Biochemist: An arginine on a helix of our target, chorismate mutase from Burkholderiales, sits between two aspartates of the starting nanobody. Both chains are numbered sequentially, with no antibody scheme.

Target: MEDSELAALRIEIDKIDAHIVELLAQRFKITNQVGLLKAQKKLSVIDPEREARQAQRYAELANEFGMKPQVVQNLFRGIIDEVVSNHRVIAMQTAFQ

Starting binder: QVQLQESGGGLVQAGGSLRLSCAASGTILKIDVFGWYRQAPGKERELVAGITRSGFTVYADSVKSRFTISRDNAKNTVYLQMNSLKPEDTAVYYCAAILLRGSDRLYWGQGTQVTVSS

Structural biologist: That is the target's Arg88. All structures and outcomes here are expectations from a prediction model, and real binding may differ.

Biochemist: The first design is R101H. Binder Arg101, in CDR3, forms a salt bridge with target Asp81 but also lies against the like-charged Arg77. Is the variant a weaker or stronger partner?

Structural biologist: Apparently neither, so the start remains the running best. His101 only grazes Asp81. Binder Tyr37 gains contact with target Phe96, while CDR3 loses hydrogen bonds to Arg88 and Val45. Relief of repulsion may offset the lost attractions.

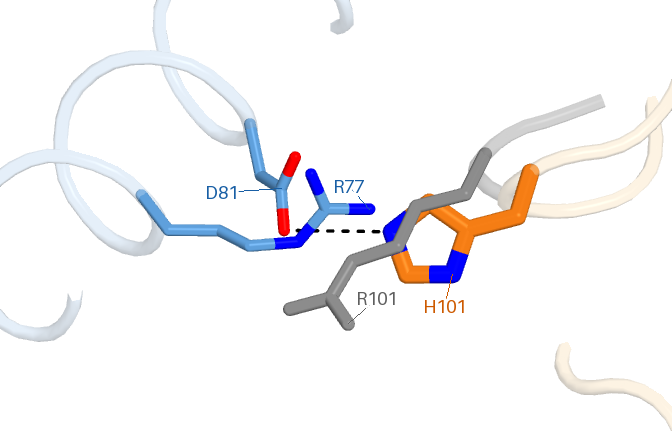
R101H beside target Arg77 and Asp81, with the old side chain gray, the new one orange and target residues blue. Only one of the repeated predictions is pictured each time, with dashes for its possible hydrogen bonds; the description keeps to bonds found in a majority of the models.

Biochemist: Binder Asp32 and Asp104 both pair with target Arg88, while Val33 rests against Arg88, Val89 and Met92. How would D32Q, V33L and D104E change engagement?

Structural biologist: They are predicted to weaken it greatly, leaving no reliable placement. Removing one charge and lengthening the other side chains may spoil the fit around Arg88.

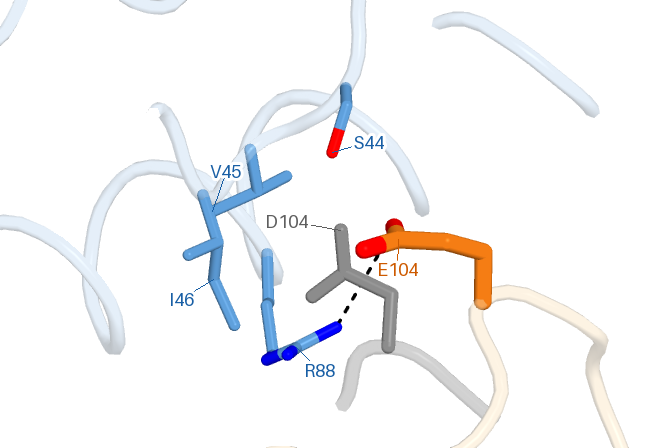
D104E with target Val45, Ile46 and Arg88.

Biochemist: Take T52N, R101Q and D104F. Binder Thr52, in CDR2, touches target Ser85 and Val89; Arg101 pairs with Asp81, and Asp104 holds Arg88 and Val45. Gain, loss or neutral?

Structural biologist: A large predicted gain, and the new running best. Asn52 hydrogen-bonds to target Ser85 and Asn86 while still touching Val89. Gln101 has no lasting contact, and Phe104 meets target Ala91. Binder framework residues Tyr37 and Arg45 reach target Phe96, and Tyr37 bonds to the Met92 backbone. These additions seem to outweigh the lost salt bridges and the lost backbone bonds from binder Leu99 and Ser103 to Arg88.

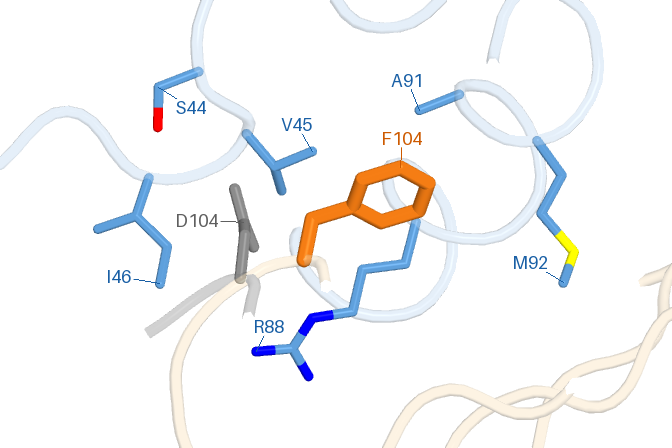
D104F with target Val45, Arg88, Ala91 and Met92.

Biochemist: Binder Gly50 skims target Val89 and Met92, and the Leu100 backbone bonds to target Arg88. Do G50T and L100I damage binding?

Structural biologist: They do, severely, in the prediction, and no dependable complex emerges. Threonine may crowd the helix, or the branched isoleucine may distort CDR3.

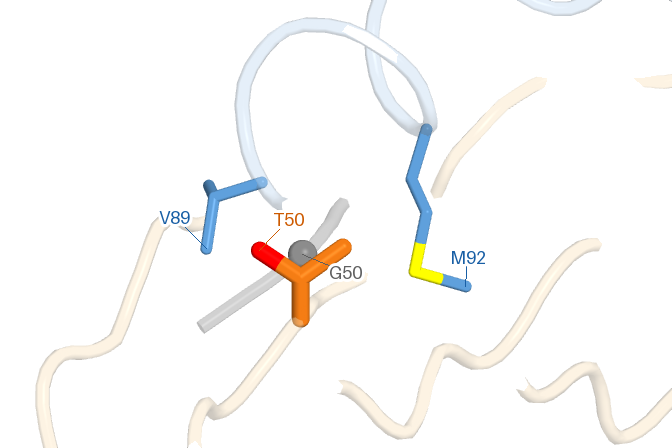
G50T with target Val89 and Met92.

Biochemist: Binder Phe56 covers target Asn32, Asn86, Val89 and Ile90; Val58 meets Val89 and Gln93; Ala96 brushes Met92. Do F56Q, V58L and A96M make a weaker or stronger partner?

Structural biologist: Much weaker, the model suggests. The binder sits differently, with Gln56 bonding to the target's Phe96 backbone, Leu58 against Met92, Ala95 and Phe96, and Met96 still only brushing Met92. Losing the aromatic ring may unseat CDR2.

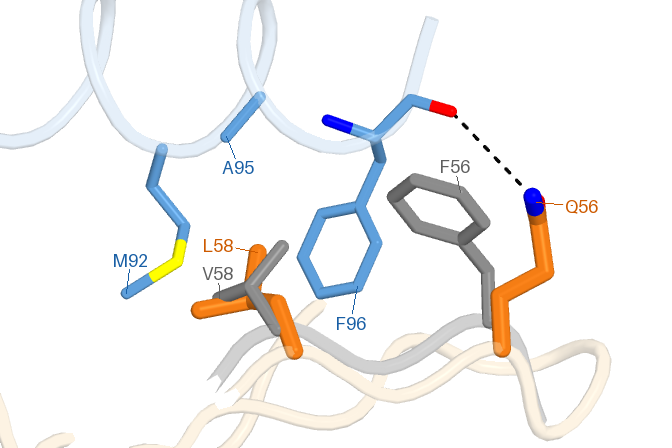
F56Q and V58L with target Met92, Ala95 and Phe96, the old binder laid onto the new pose.

Biochemist: Binder Asp32, in CDR1, bonds to target Ser85 and pairs with Arg88, which Leu99 hardly reaches. What would D32Y and L99R do to engagement?

Structural biologist: Modelled engagement falls sharply. The pose changes, and neither new residue keeps a target contact. Removing an acid and adding a positive charge probably suits Arg88 poorly.

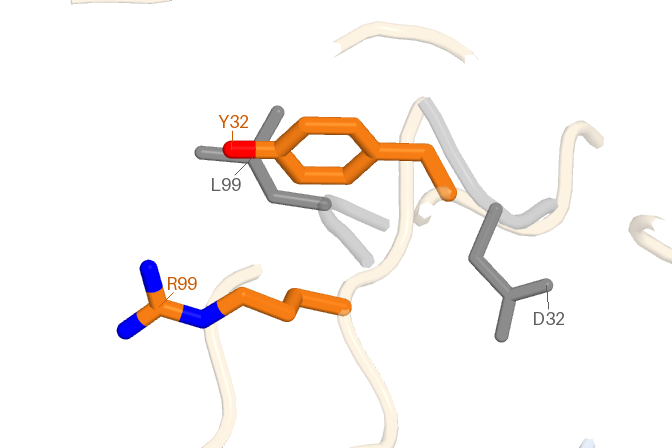
D32Y and L99R, the old binder laid onto the new pose, with no target residue near enough to draw.

Biochemist: N52T restores threonine where binder Asn52 bonds to target Ser85 and Asn86. Is that a gain, a loss or neutral?

Structural biologist: A large computed loss. Thr52 touches Ser85 and Val89 but makes neither hydrogen bond, and a new backbone bond from binder Tyr59 to target Gln93 does not compensate. This isolates the value of Asn52, whose amide likely reaches partners that the shorter threonine cannot.

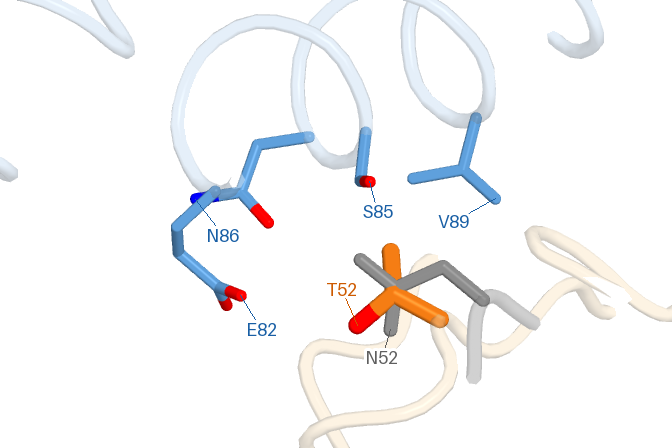
N52T with target Glu82, Ser85, Asn86 and Val89.

Biochemist: D32Y with L106V replaces the binder aspartate on target Ser85 and Arg88, and a leucine skirting target Met92 and Ala95. Does binding suffer?

Structural biologist: It is expected to suffer badly. No arrangement is trustworthy, but tyrosine's bulk and lack of charge are plausible causes.

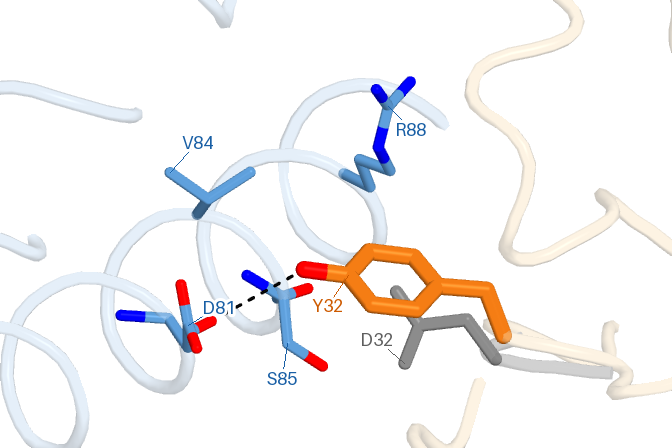
D32Y with target Asp81, Val84, Ser85 and Arg88.

Biochemist: D32V, G50R and V58I alter that same aspartate and two binder residues facing target Val89. A weaker partner or a stronger one?

Structural biologist: Far weaker by prediction, with no settled pose. Val32 cannot form the salt bridge, and Arg50 may be too large for its space.

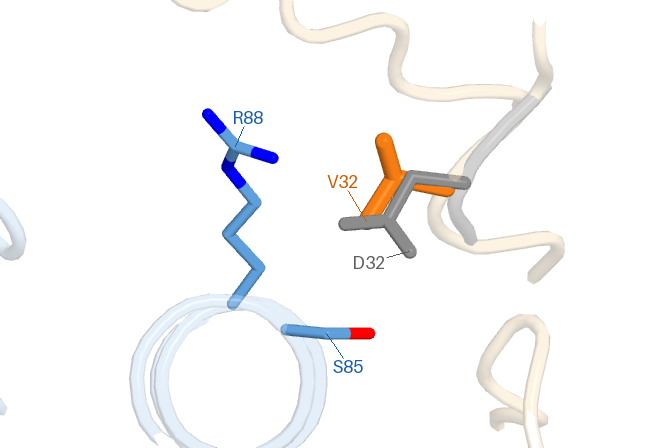
D32V with target Ser85 and Arg88, the variant laid onto the earlier pose.

Biochemist: Binder Gly35 just reaches target Met92, and Leu100 offers its backbone to Arg88. How would G35I and L100Y affect engagement?

Structural biologist: Predicted engagement drops steeply, and the binder's position becomes uncertain. Glycine may leave room for Met92, though the tyrosine could also be responsible.

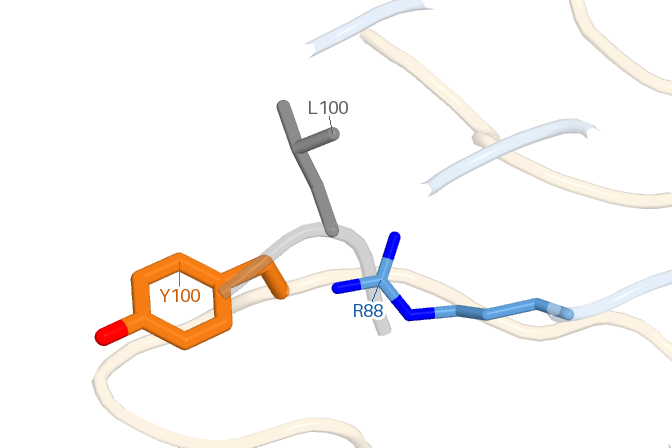
L100Y with target Arg88.

Biochemist: Binder Ile98 lies against target Arg88 and Met92, and the Gly102 backbone bonds to Arg88. How would you label I98T with G102N: gain, loss or neutral?

Structural biologist: A heavy loss, as modelled. Neither replacement holds a target contact. Binder Ser103 now touches Arg88, but Leu100 loses its bond there and Asp32 its packing against target Ser85. The loop probably no longer cradles the arginine.

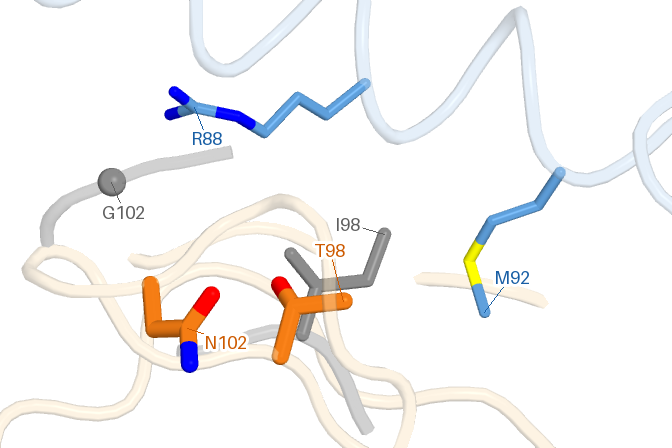
I98T and G102N with target Arg88 and Met92.

Biochemist: F56I alone replaces the binder ring spanning target Asn32, Asn86, Val89 and Ile90. Does it harm binding?

Structural biologist: Yes, predicted binding suffers greatly, and no convincing complex forms. Isoleucine is hydrophobic too, so the ring's broad, flat shape seems to matter.

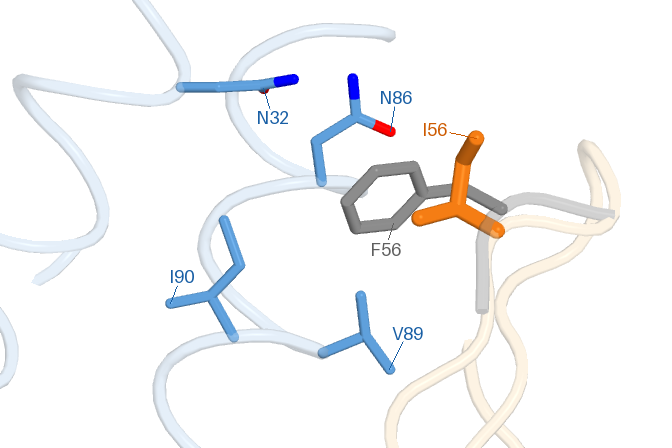
F56I with target Asn32, Asn86, Val89 and Ile90.

Biochemist: Binder Thr57, in CDR2, has no consistent target contact. Is the T57I variant a weaker or stronger partner?

Structural biologist: Stronger, the model indicates, and it becomes the running best. Ile57 makes no regular contact either, so its contacts do not explain the improvement.

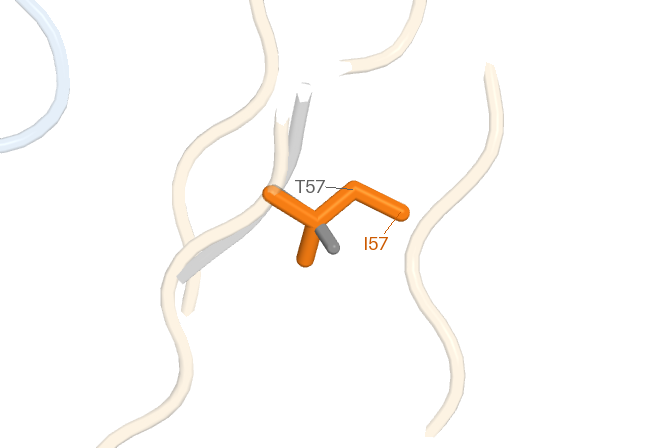
T57I, with no target residue close enough to draw.

Biochemist: Binder Asp32 still holds target Ser85 and Arg88, Phe56 covers the patch around Val89, and Leu106 skirts Met92 and Ala95. How would D32H, F56W and L106W change engagement?

Structural biologist: They are expected to weaken it drastically. The placement is unreliable, but three larger rings may overcrowd the interface, and the aspartate's charge is gone.

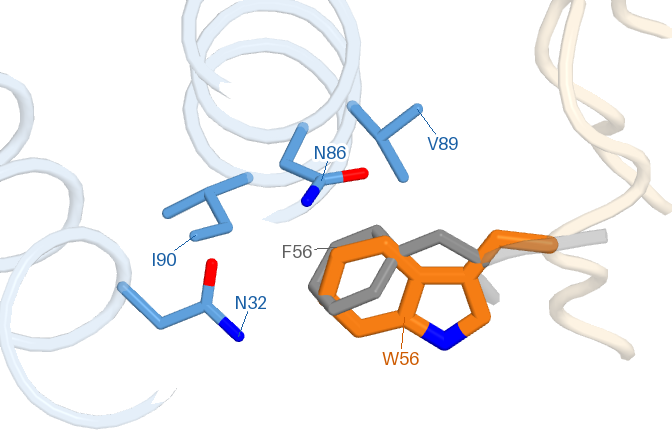
F56W with target Asn32, Asn86, Val89 and Ile90.

Biochemist: Binder Gly50 and Ile51 lightly touch target Val89, while Val58 nestles against Val89, Ile90 and Gln93. Are G50S, I51V and V58G a gain, a loss or neutral?

Structural biologist: A large predicted loss. Ser50 meets target Met92, but Val51 and Gly58 only graze the helix. Binder Tyr37 loses its bond to Met92, and Arg45 leaves target Phe96. Stripping away the Val58 side chain may loosen the packing.

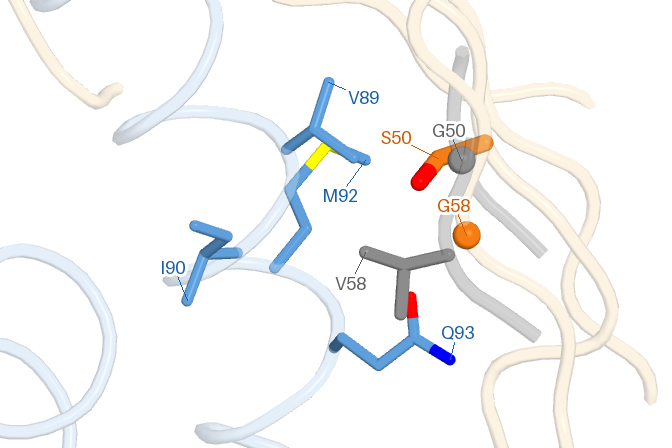
V58G and G50S with target Val89, Ile90, Met92 and Gln93.

Biochemist: Binder Asn52 bonds to target Ser85 and Asn86, and Gly102 to Arg88. Is N52D with G102S damaging?

Structural biologist: Very, according to the model, which finds no secure pose. Aspartate lacks the amide's hydrogen-bond donor and may repel target Glu82, while serine could restrict CDR3.

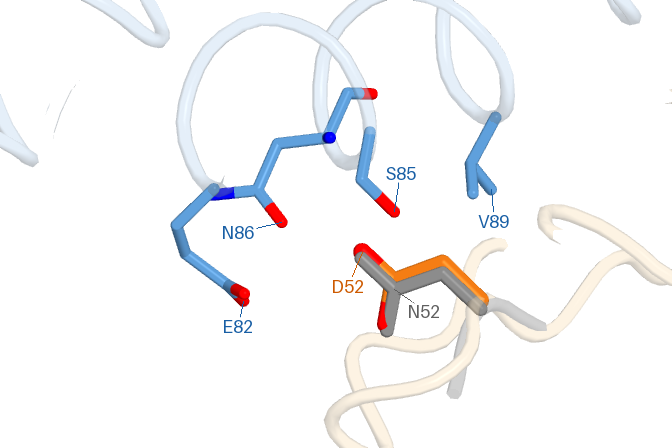
N52D with target Glu82, Ser85, Asn86 and Val89, the variant laid onto the earlier pose.

Biochemist: N52Q, L100E and L106V change that asparagine, the binder leucine bonding to target Arg88, and the one near Met92 and Ala95. Weaker or stronger?

Structural biologist: Much weaker, as computed, with no clear docking. Glutamine keeps the amide but may overshoot its partners, although the other mutations could contribute as much.

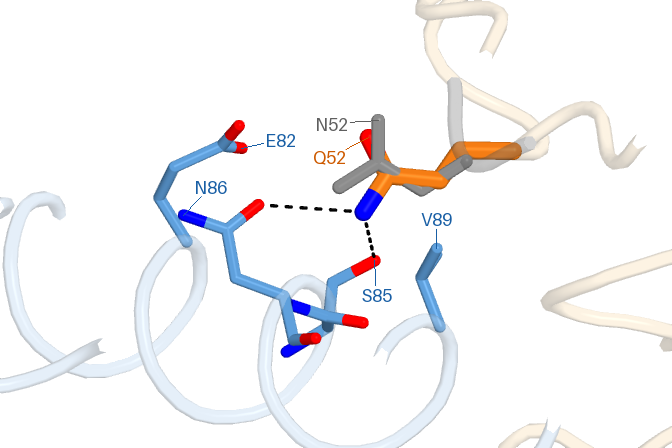
N52Q with target Glu82, Ser85, Asn86 and Val89.

Biochemist: In the binder's CDR3, Leu99 grazes target Arg88 and Arg105 has no stable target contact. How would L99Y and R105E alter engagement?

Structural biologist: They strengthen predicted engagement, giving a new running best. Tyr99 still only grazes Arg88, and Glu105 stays unengaged. Binder Ser103 regains its backbone bond to Arg88, while Ile98 loses contact with target Met92. The benefit may come indirectly through loop shape or charge, and neither mutation can be credited alone.

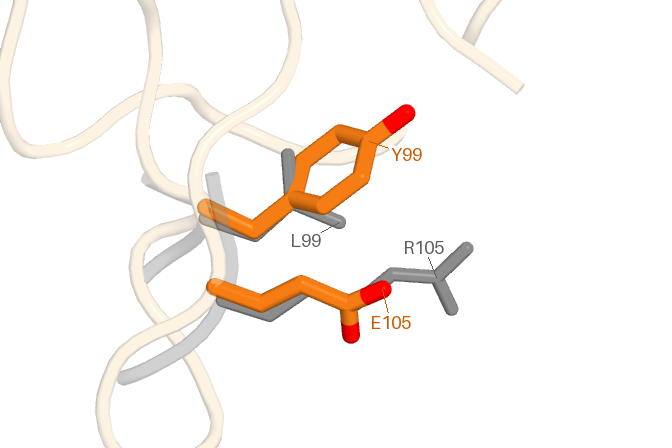
L99Y and R105E, with no target residue close enough to draw.

Biochemist: Binder Gly35 borders target Met92, and Phe56 spans Asn32, Asn86, Val89 and Ile90. Gain, loss or neutral for G35Q with F56V?

Structural biologist: A large modelled loss, without a credible pose. Valine probably covers too little of the patch, and glutamine may crowd Met92.

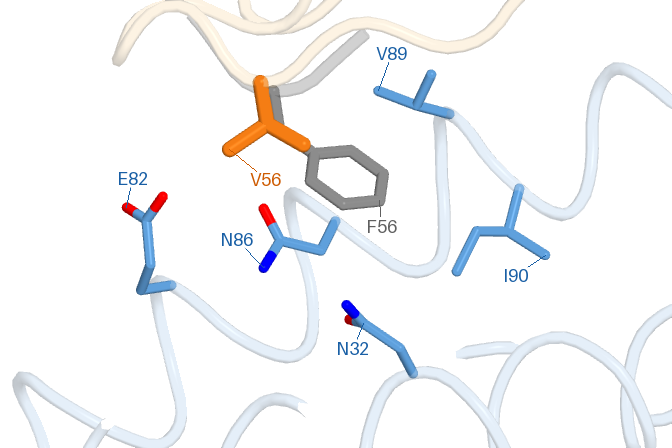
F56V with target Asn32, Asn86, Val89 and Ile90, the variant laid onto the earlier pose.

Biochemist: Which design is best overall?

Structural biologist: The one carrying T52N, T57I, L99Y, R101Q, D104F and R105E. It is predicted to bind far better than the start, with a confidently modelled interface.

Final binder: QVQLQESGGGLVQAGGSLRLSCAASGTILKIDVFGWYRQAPGKERELVAGINRSGFIVYADSVKSRFTISRDNAKNTVYLQMNSLKPEDTAVYYCAAIYLQGSFELYWGQGTQVTVSS

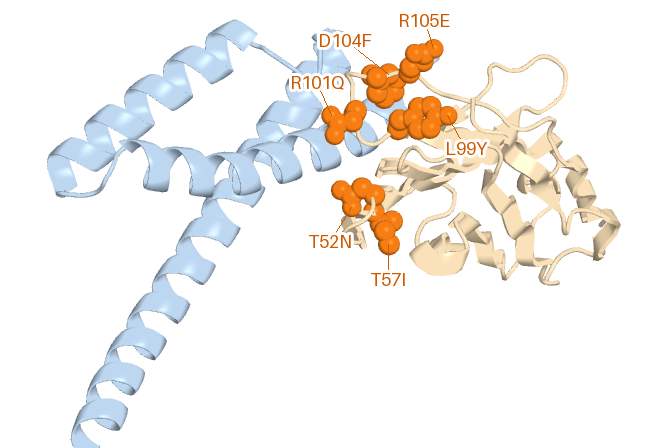
The final complex, target pale blue and binder pale orange, with side chains that differ from the start as orange spheres.

Biochemist: So what does this target want from a binder?

Structural biologist: The predictions favor surrounding target Arg88 with an acid at binder position 32, nonpolar side chains at 98 and 104, and backbone hydrogen bonds from 100, 102 and 103. In CDR2, single mutations give the clearest support to Asn52, a short neutral amide for target Ser85 and Asn86, and Phe56, a flat ring over Val89 and Ile90. Binder Ser54 bonds to target Glu82, and Ile57 helps without an evident contact.

Farther along, the target's Val89, Met92, Ala95 and Phe96 take largely hydrophobic cover from binder Val33, Val58 and Phe104 and framework residues Tyr37, Arg45, Leu47 and Trp108.

The predictions disfavor the replacements tried for binder Asn52 and Phe56. They also argue against removing Asp32, enlarging Gly35, Gly50 or Gly102, or replacing Val58 or Leu100, though those warnings rest on designs with several mutations at once.